Client: The target is a DUF1870 family protein from Actinomycetaceae.

Target sequence: MRSDLNISLTLRSYREALGLTQDEASRYVGVKQATWSRWEGGKSHPQDPNGVIDDLEDIMNFRDEILDELCEVVEHKSAVLGDPTVTLVTYPTDEAFHAANPRAREKNIPSAIHRSAAAICAHLASEDRGITVRLVE

Starting minibinder: PLSEEIRKVAEKLAEKVRKAVKGESDESEETKEFRLSIEKKAFEFADENGIDPAADGFFKPGSETMIRLLAQVLKDEEDYERAKEVVQ

Folding the sequences together gives this model.
């Protein structure tokens, strides 16, 4: 029994932590944005709330993998170039992201996930290694 | 043409890069200096052309983007011949 789980708050909190709009989250799960909005407002509930949470956790795992890869590249690139400032590519659209990342295309991961990972990477690189990351498109 | 031969050498060189990054390298100082020189050229090429070296898991075995960047650098005959010696 998941009686201690507030589905509306959980979905909103997970979505916001991922940096996703309601439109992006609803498209990933395969529902209309209006349906997602009603879920977050407590006006209706998913038929399979654990399945929706699993979908968001899959995105979260994908973001974490990207973050690890970006942090490794940033650190190595800075060392190889001998430059404490490095560029890091970001993607303004899902189309650009999916063209560059076939795994993201296969899983239909929004480009916002890569931008979120890149921003976290930039912060960690600055705090932990003194590396300045310039995000570019 | 030469692209298949260059690619095979680039694949082996990419593995050396991956091992070096993971702290698993057992290479001579001379080999390390060469590898770093090739990596530098690859990163400079990527910057000049807006290529994301992390696009498909930069340090994962078989990263297509890393292999292609190294292969691009190895189109130079001197770099290619040296790389063949290093990856034997």
């Amino acid at each position: 029994m998941r009686s201690d789980l507030n589905i509306s708050l959980t979905l909103r909190s997970y979505r916001e932590a991922l940096g996703l709009t309601q439109d992006e989250a609803s498209r990933y799960v395969g529902v209309k944005q209006a349906t997602w909005s009603r879920w977050e407002g407590g006006k209706s509930h998913p038929q399979d709330p654990n399945g929706v949470i699993d979908d968001l956790e899959d995105i979260m795992n994908f973001r974490d993998e990207i973050l690890d890869e970006l942090c490794e590249v940033v650190e190595h690139k800075s060392a190889v170039l001998g430059d404490p400032t490095v560029t890091l590519v970001t993607y303004p659209t899902d189309e650009a992201f999916h063209a560059a990342n076939p795994r993201a295309r296969e899983k239909n991961i929004p480009s916002a996930i890569h931008r979120s990972a890149a921003a976290i990477c930039a912060h960690l690189a600055s705090e932990d290694r003194g590396i300045t990351v310039r995000l570019v498109e | 043409p030469l692209s298949e031969e260059i690619r095979k050498v680039a694949e082996k060189l990419a593995e050396k890069v991956r091992k070096a990054v993971k702290g698993e390298s057992d290479e001579s100082e001379e080999t390390k200096e060469f590898r770093l020189s090739i990596e530098k050229k690859a990163f400079e090429f990527a910057d000049e052309n807006g290529i994301d070296p992390a696009a498909d898991g930069f340090f994962k075995p078989g990263s297509e983007t890393m292999i292609r960047l190294l292969a691009q650098v190895l189109k130079d005959e001197e770099d290619y011949e040296r790389a063949k010696e290093v990856v034997q």

Consultant: Every structure and every effect on binding here is a computed prediction, not a measurement.

Client: Could you check whether F45Y gives the target a stronger predicted partner than the starting design?

Consultant: No, an equivalent one is predicted. Phe45 sits in the binder's second helix and makes no lasting contact with the target, and neither does tyrosine. The added hydroxyl has no partner across the interface, so the starting design remains our reference, the best design so far.

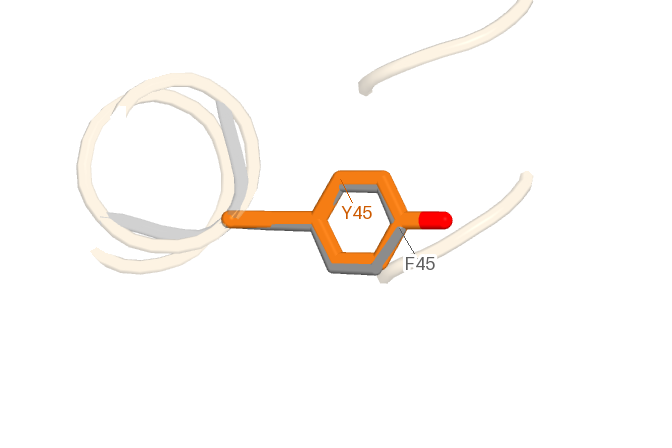
F45Y, with no target residue close enough to draw; close-ups show the old side chain in gray, the new one in orange and target residues in blue. Only one of the repeated predictions is pictured each time, with dashes for its possible hydrogen bonds; the text counts only contacts that most of the models share.

Client: Is the E39D+F43W+A54G+A55L variant predicted to bind more weakly than the reference, or more strongly?

Consultant: Much more weakly, the prediction says, and it has no reliable modelled placement. In the reference, the binder's second helix meets a target helix: Glu39 hydrogen-bonds to the target's His76 and rests against Val80, while Phe43 lies across His76, Lys77, Val80 and Leu81. In a binder loop, Ala54 touches the target's Val73, and Ala55 meets Ala100 and makes a backbone hydrogen bond to Asn101. Aspartate may fall short, tryptophan and leucine may crowd, and glycine gives up a methyl group, but their effects cannot be separated.

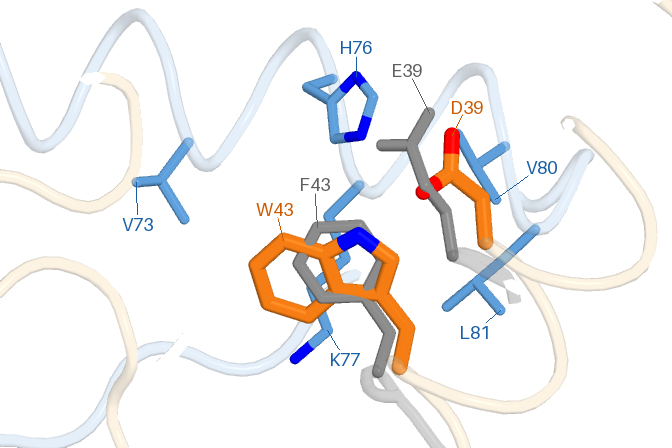
F43W and E39D beside the target's Val73, His76, Lys77, Val80 and Leu81.

Client: Explain what G50K does to binding.

Consultant: It leaves predicted binding about the same. Gly50, in a binder loop, only grazes the target's Val89. Lysine grazes Val89 and Glu137 without forming a salt bridge to the glutamate, so nearby opposite charges are apparently not enough. The reference keeps glycine.

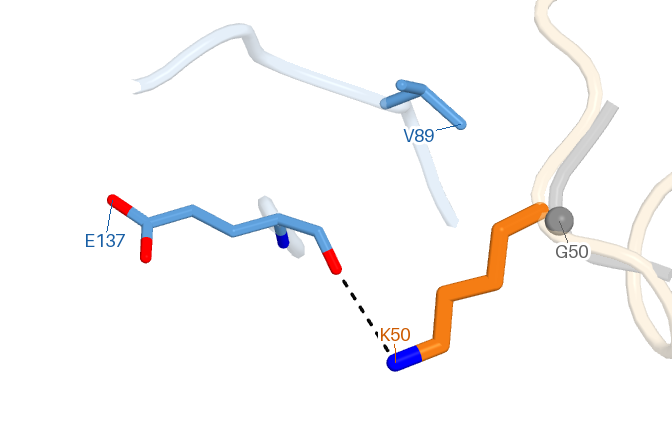
G50K with the target's Val89 and Glu137.

Client: I'm thinking about M66A. Is it worth it?

Consultant: Probably, yes. A gain in binding is predicted, and this becomes the reference. Neither methionine nor alanine at this spot in the binder's third helix keeps contact with the target. Elsewhere, the binder's Pro53 settles against the target's Val73 while Phe58 lets go of it. Removing a bulky side chain may let the loop sit differently, though that exchange does not clearly explain the gain.

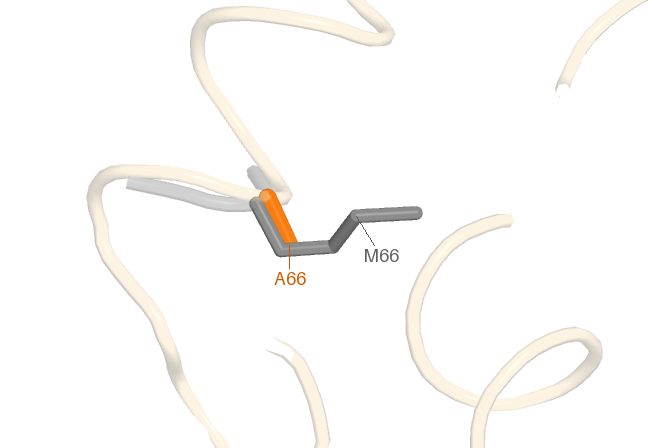
M66A, with no target residue near enough to be shown.

Client: So if I introduce V21A+F43P+E44A+F59T, does predicted binding go down?

Consultant: Yes, it is predicted to drop sharply, leaving no trustworthy bound arrangement. In the reference, Val21 of the binder's first helix, Phe43 and the loop residue Phe59 all press against the target's His76. Phe59 also covers Glu72 and Val73, while the binder's Glu44 just brushes Leu81. The substitutions strip much of the nonpolar surface around that histidine, and proline may distort the second helix. Either could contribute, and the reference stays.

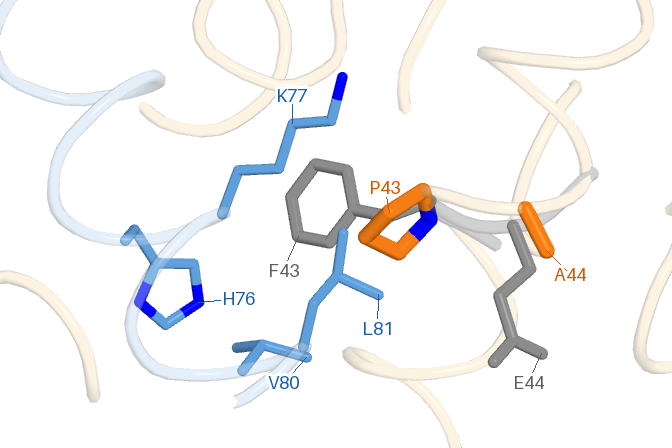
F43P and E44A laid onto the earlier design's pose, with the target's His76, Lys77, Val80 and Leu81.

Client: What does D47W do to binding?

Consultant: It greatly weakens predicted binding, and where the variant would sit is uncertain. Asp47, in the binder's second helix, forms a salt bridge with the target's Lys77 and a hydrogen bond with Thr87 on a strand. A small carboxylate can serve both partners, whereas tryptophan is bulky and uncharged. Since this substitution comes alone, the position evidently matters, whether through lost polar bonds, crowding or both.

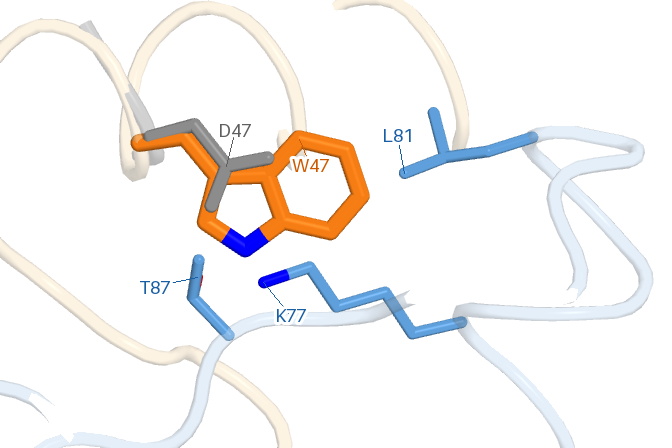
D47W laid onto the earlier design's pose, with the target's Lys77, Leu81 and Thr87.

Client: Could you check whether Y80I is expected to give the target a stronger partner than the reference?

Consultant: Yes, a stronger partner is predicted, so Y80I joins M66A in the reference. The binder's Tyr80 is in its fourth helix and does not engage the target, nor does isoleucine. The only contact change is that the binder's Pro53 leaves the target's Val73. An effect on the binder's own fold is possible, but the contacts do not account for the result.

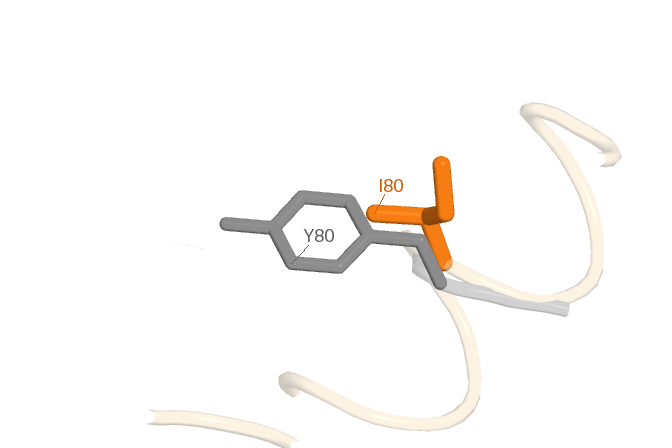
Y80I, with no target residue within drawing distance.

Client: Would the D52W variant be expected to bind more weakly than the reference, or more strongly?

Consultant: More weakly, according to the prediction. The binder's loop residue Asp52 lies against the target's Val89 and hydrogen-bonds to Tyr91. Tryptophan keeps the Val89 contact but loses the hydrogen bond, and the binder's Ala54 comes away from the target's Val73. A larger nonpolar surface seems a poor trade for a well-placed polar group, so aspartate stays.

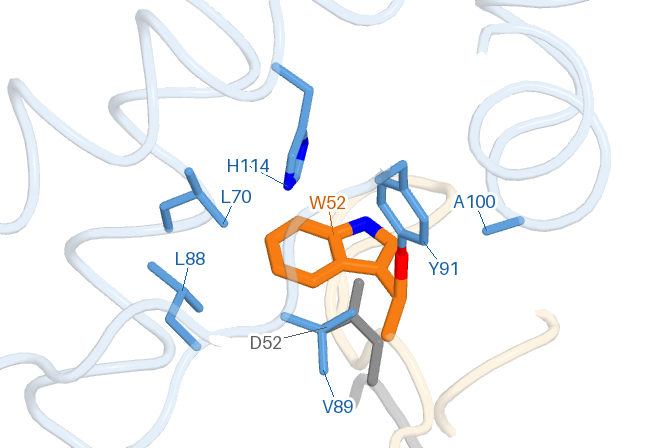
D52W among the target's Leu70, Leu88, Val89, Tyr91, Ala100 and His114.

Client: Explain what N49K does to binding.

Consultant: It leaves modelled binding essentially unchanged. Asn49 belongs to the binder's second helix, but neither it nor lysine holds on to the target. The new positive charge finds no partner there, and the substitution is not carried forward.

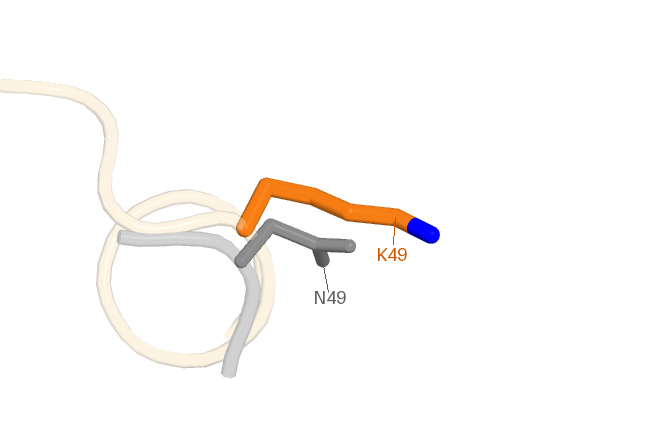
N49K, with no target residue close enough to appear.

Client: I'm thinking about E39L+K60P+T65F+R68Y. Is it worth it?

Consultant: Probably not; binding is predicted to fall a long way, with no dependable model of the complex. Leucine cannot make the hydrogen bond from the binder's Glu39 to the target's His76. The binder's Lys60 forms a salt bridge with the target's Glu69, though it also sits near the like-charged Arg103; proline removes that charge and constrains the loop backbone. The binder's Thr65 and Arg68 have no regular target contact, so aromatic rings there might instead disturb its third helix. No single cause is isolated.

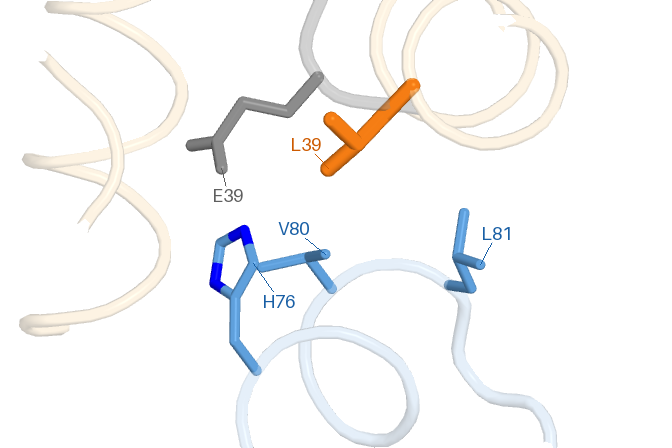
E39L beside the target's His76, Val80 and Leu81.

Client: So if I introduce P1G+P53A+K60A+K75S, does modelled binding go down?

Consultant: No, it is predicted to go up, and the whole set enters the reference. All are binder loop positions. Positions 1 and 75 stay clear of the target before and after, and Ala53 loses the proline's faint touch on the target's Val73. Ala60 gives up the salt bridge to Glu69 but also ends the close approach to Arg103, which now forms a salt bridge with the binder's Asp56. Replacing a repulsion with an attraction at that arginine is a plausible explanation, although K60A cannot be credited alone.

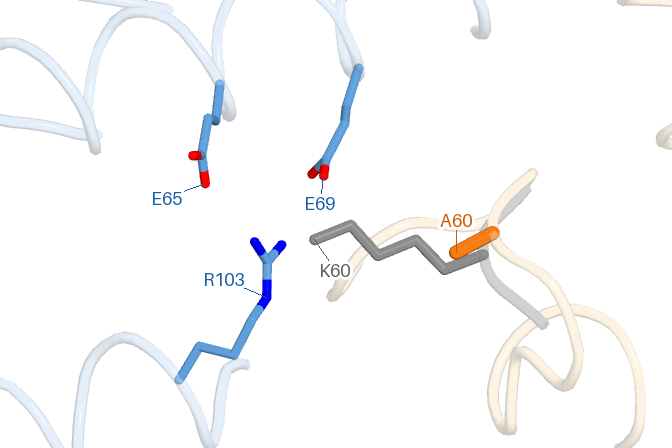
K60A with the target's Glu65, Glu69 and Arg103.

Client: What does V21S+F43L+D52E+F59W do to binding?

Consultant: It weakens predicted binding severely, and no convincing placement emerges. The binder's Val21, Phe43 and Phe59 surround the target's His76, and they become more polar, smaller and larger, respectively. Glutamate keeps Asp52's charge but adds length, which could misplace the carboxylate that bonds to the target's Tyr91. Even chemically similar replacements can spoil a fit in combination, and we cannot tell which matters most.

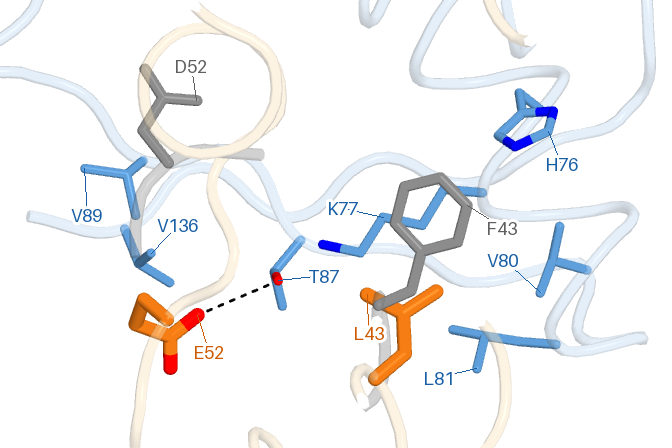
F43L and D52E with target residues including His76, Lys77, Val80, Leu81, Thr87 and Val89.

Client: Could you check whether L36I+E44L+D52M+A54N gives the target a stronger predicted partner than the reference?

Consultant: No, a far weaker one is predicted. In the binder's second helix, Ile36 skims the target's Val80 just as leucine does, and Leu44 makes fuller contact with Leu81 than glutamate. In the loop, Met52 still lies against Val89 and Tyr91 but lacks the hydrogen bond. Asn54 trades alanine's close fit on Val73 for glancing contacts with Val73, Leu88, Val89 and Tyr91. The binder also loses Asp56's salt bridge to Arg103 and Phe59's contact with Glu72. The loop appears to be unseated, which extra nonpolar contact on the helix does not offset.

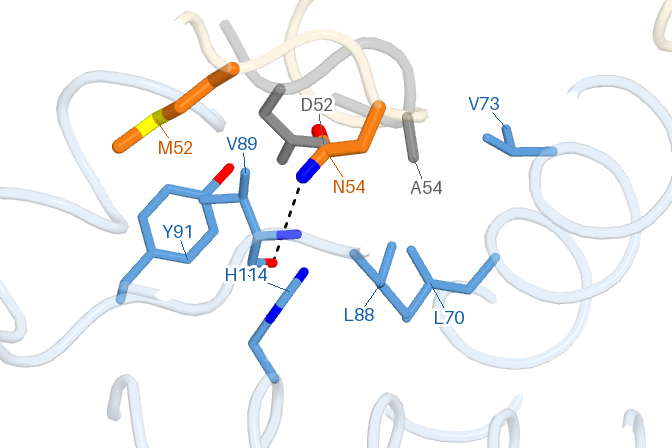
D52M and A54N with the target's Leu70, Val73, Leu88, Val89, Tyr91 and His114.

Client: Is the D52V variant predicted to bind more weakly than the reference, or more strongly?

Consultant: Much more weakly, going by the prediction. Valine keeps contact with the target's Val89 and Tyr91 but cannot hydrogen-bond through its side chain. The binder's Ala54 leaves Val73, and Phe59 leaves Glu72. Its Asp56 gains a hydrogen bond to the target's Asn101 but comes close to the like-charged Glu69. Tryptophan, methionine and valine at position 52 all lose the bond to Tyr91, suggesting that it helps position the whole loop.

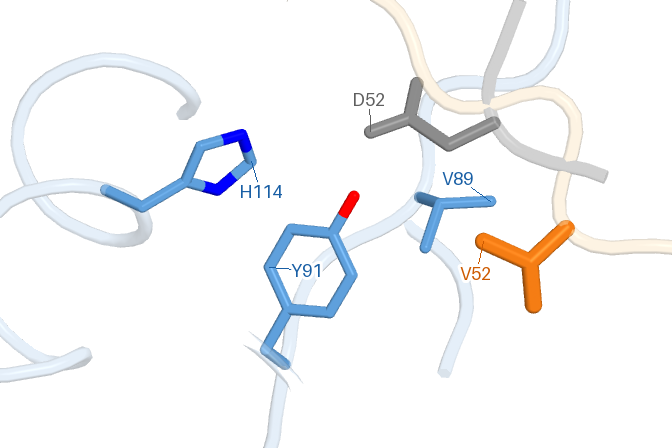
D52V with the target's Val89, Tyr91 and His114.

Client: Explain what D56L does to binding.

Consultant: It impairs predicted binding badly. The binder's loop residue Asp56 rests on the target's Pro102 and pairs with Arg103. Leucine is roughly similar in shape but uncharged, and keeps neither contact. The binder's Ala54 also loses Val73, and Phe59 loses Glu72 and His76, so the salt bridge may be holding neighboring contacts in place.

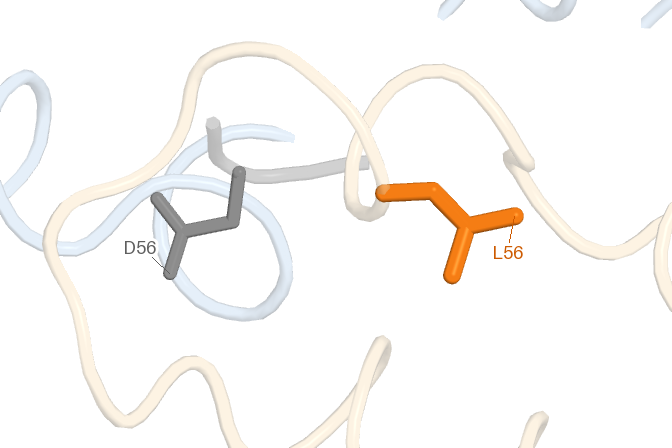
D56L with the old binder laid onto the new pose and no target residue close enough to draw.

Client: I'm thinking about D56Y. Is it worth it?

Consultant: Probably not; a large fall in binding is predicted. Tyrosine offers a ring and a hydroxyl, yet retains no contact with the target, and the binder's Asp52 no longer lies against the target's Tyr91. With both leucine and tyrosine faring poorly, the simplest inference is that this position needs its negative charge opposite Arg103.

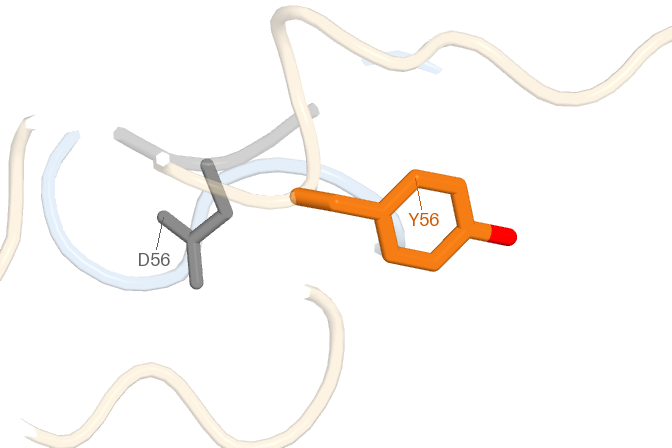
D56Y with the old binder laid onto the new pose and no target residue near enough to show.

Client: Which design is best overall?

Consultant: The reference carrying P1G+P53A+K60A+M66A+K75S+Y80I. It is predicted to bind far better than the start, with a confidently modelled interface.

Final sequence: GLSEEIRKVAEKLAEKVRKAVKGESDESEETKEFRLSIEKKAFEFADENGIDAAADGFFAPGSETAIRLLAQVLSDEEDIERAKEVVQ

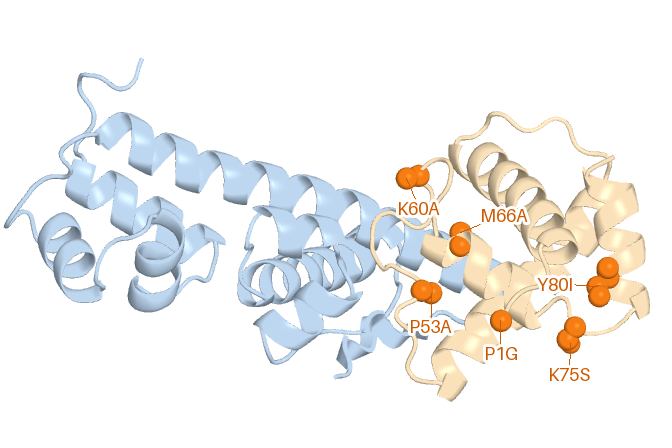
The final complex, with the target in pale blue, the binder in pale orange and side chains that differ from the start as orange spheres.

Client: What does this target want from a binder?

Consultant: The predictions favor nonpolar cover for the target's helix, supplied by the binder's Val21, Phe43 and Phe59 around His76, and by small Ala54 with Phe58 and Phe59 at Val73. Binder Glu39 hydrogen-bonds to His76, Lys22 pairs with Glu72, and Gly57's backbone bonds to Glu69. These positions are changed only in groups or not at all, so their individual importance is uncertain.

The clearest preferences are for the binder's aspartates: Asp47 facing the target's Lys77 and Thr87, Asp52 facing Tyr91, and Asp56 facing Arg103. The predictions argue against nonpolar or aromatic replacements there, against remodelling several core contacts at once, and tentatively against a positive charge near Arg103. They also favor Ala66 and Ile80, away from the interface, for reasons the contacts leave open.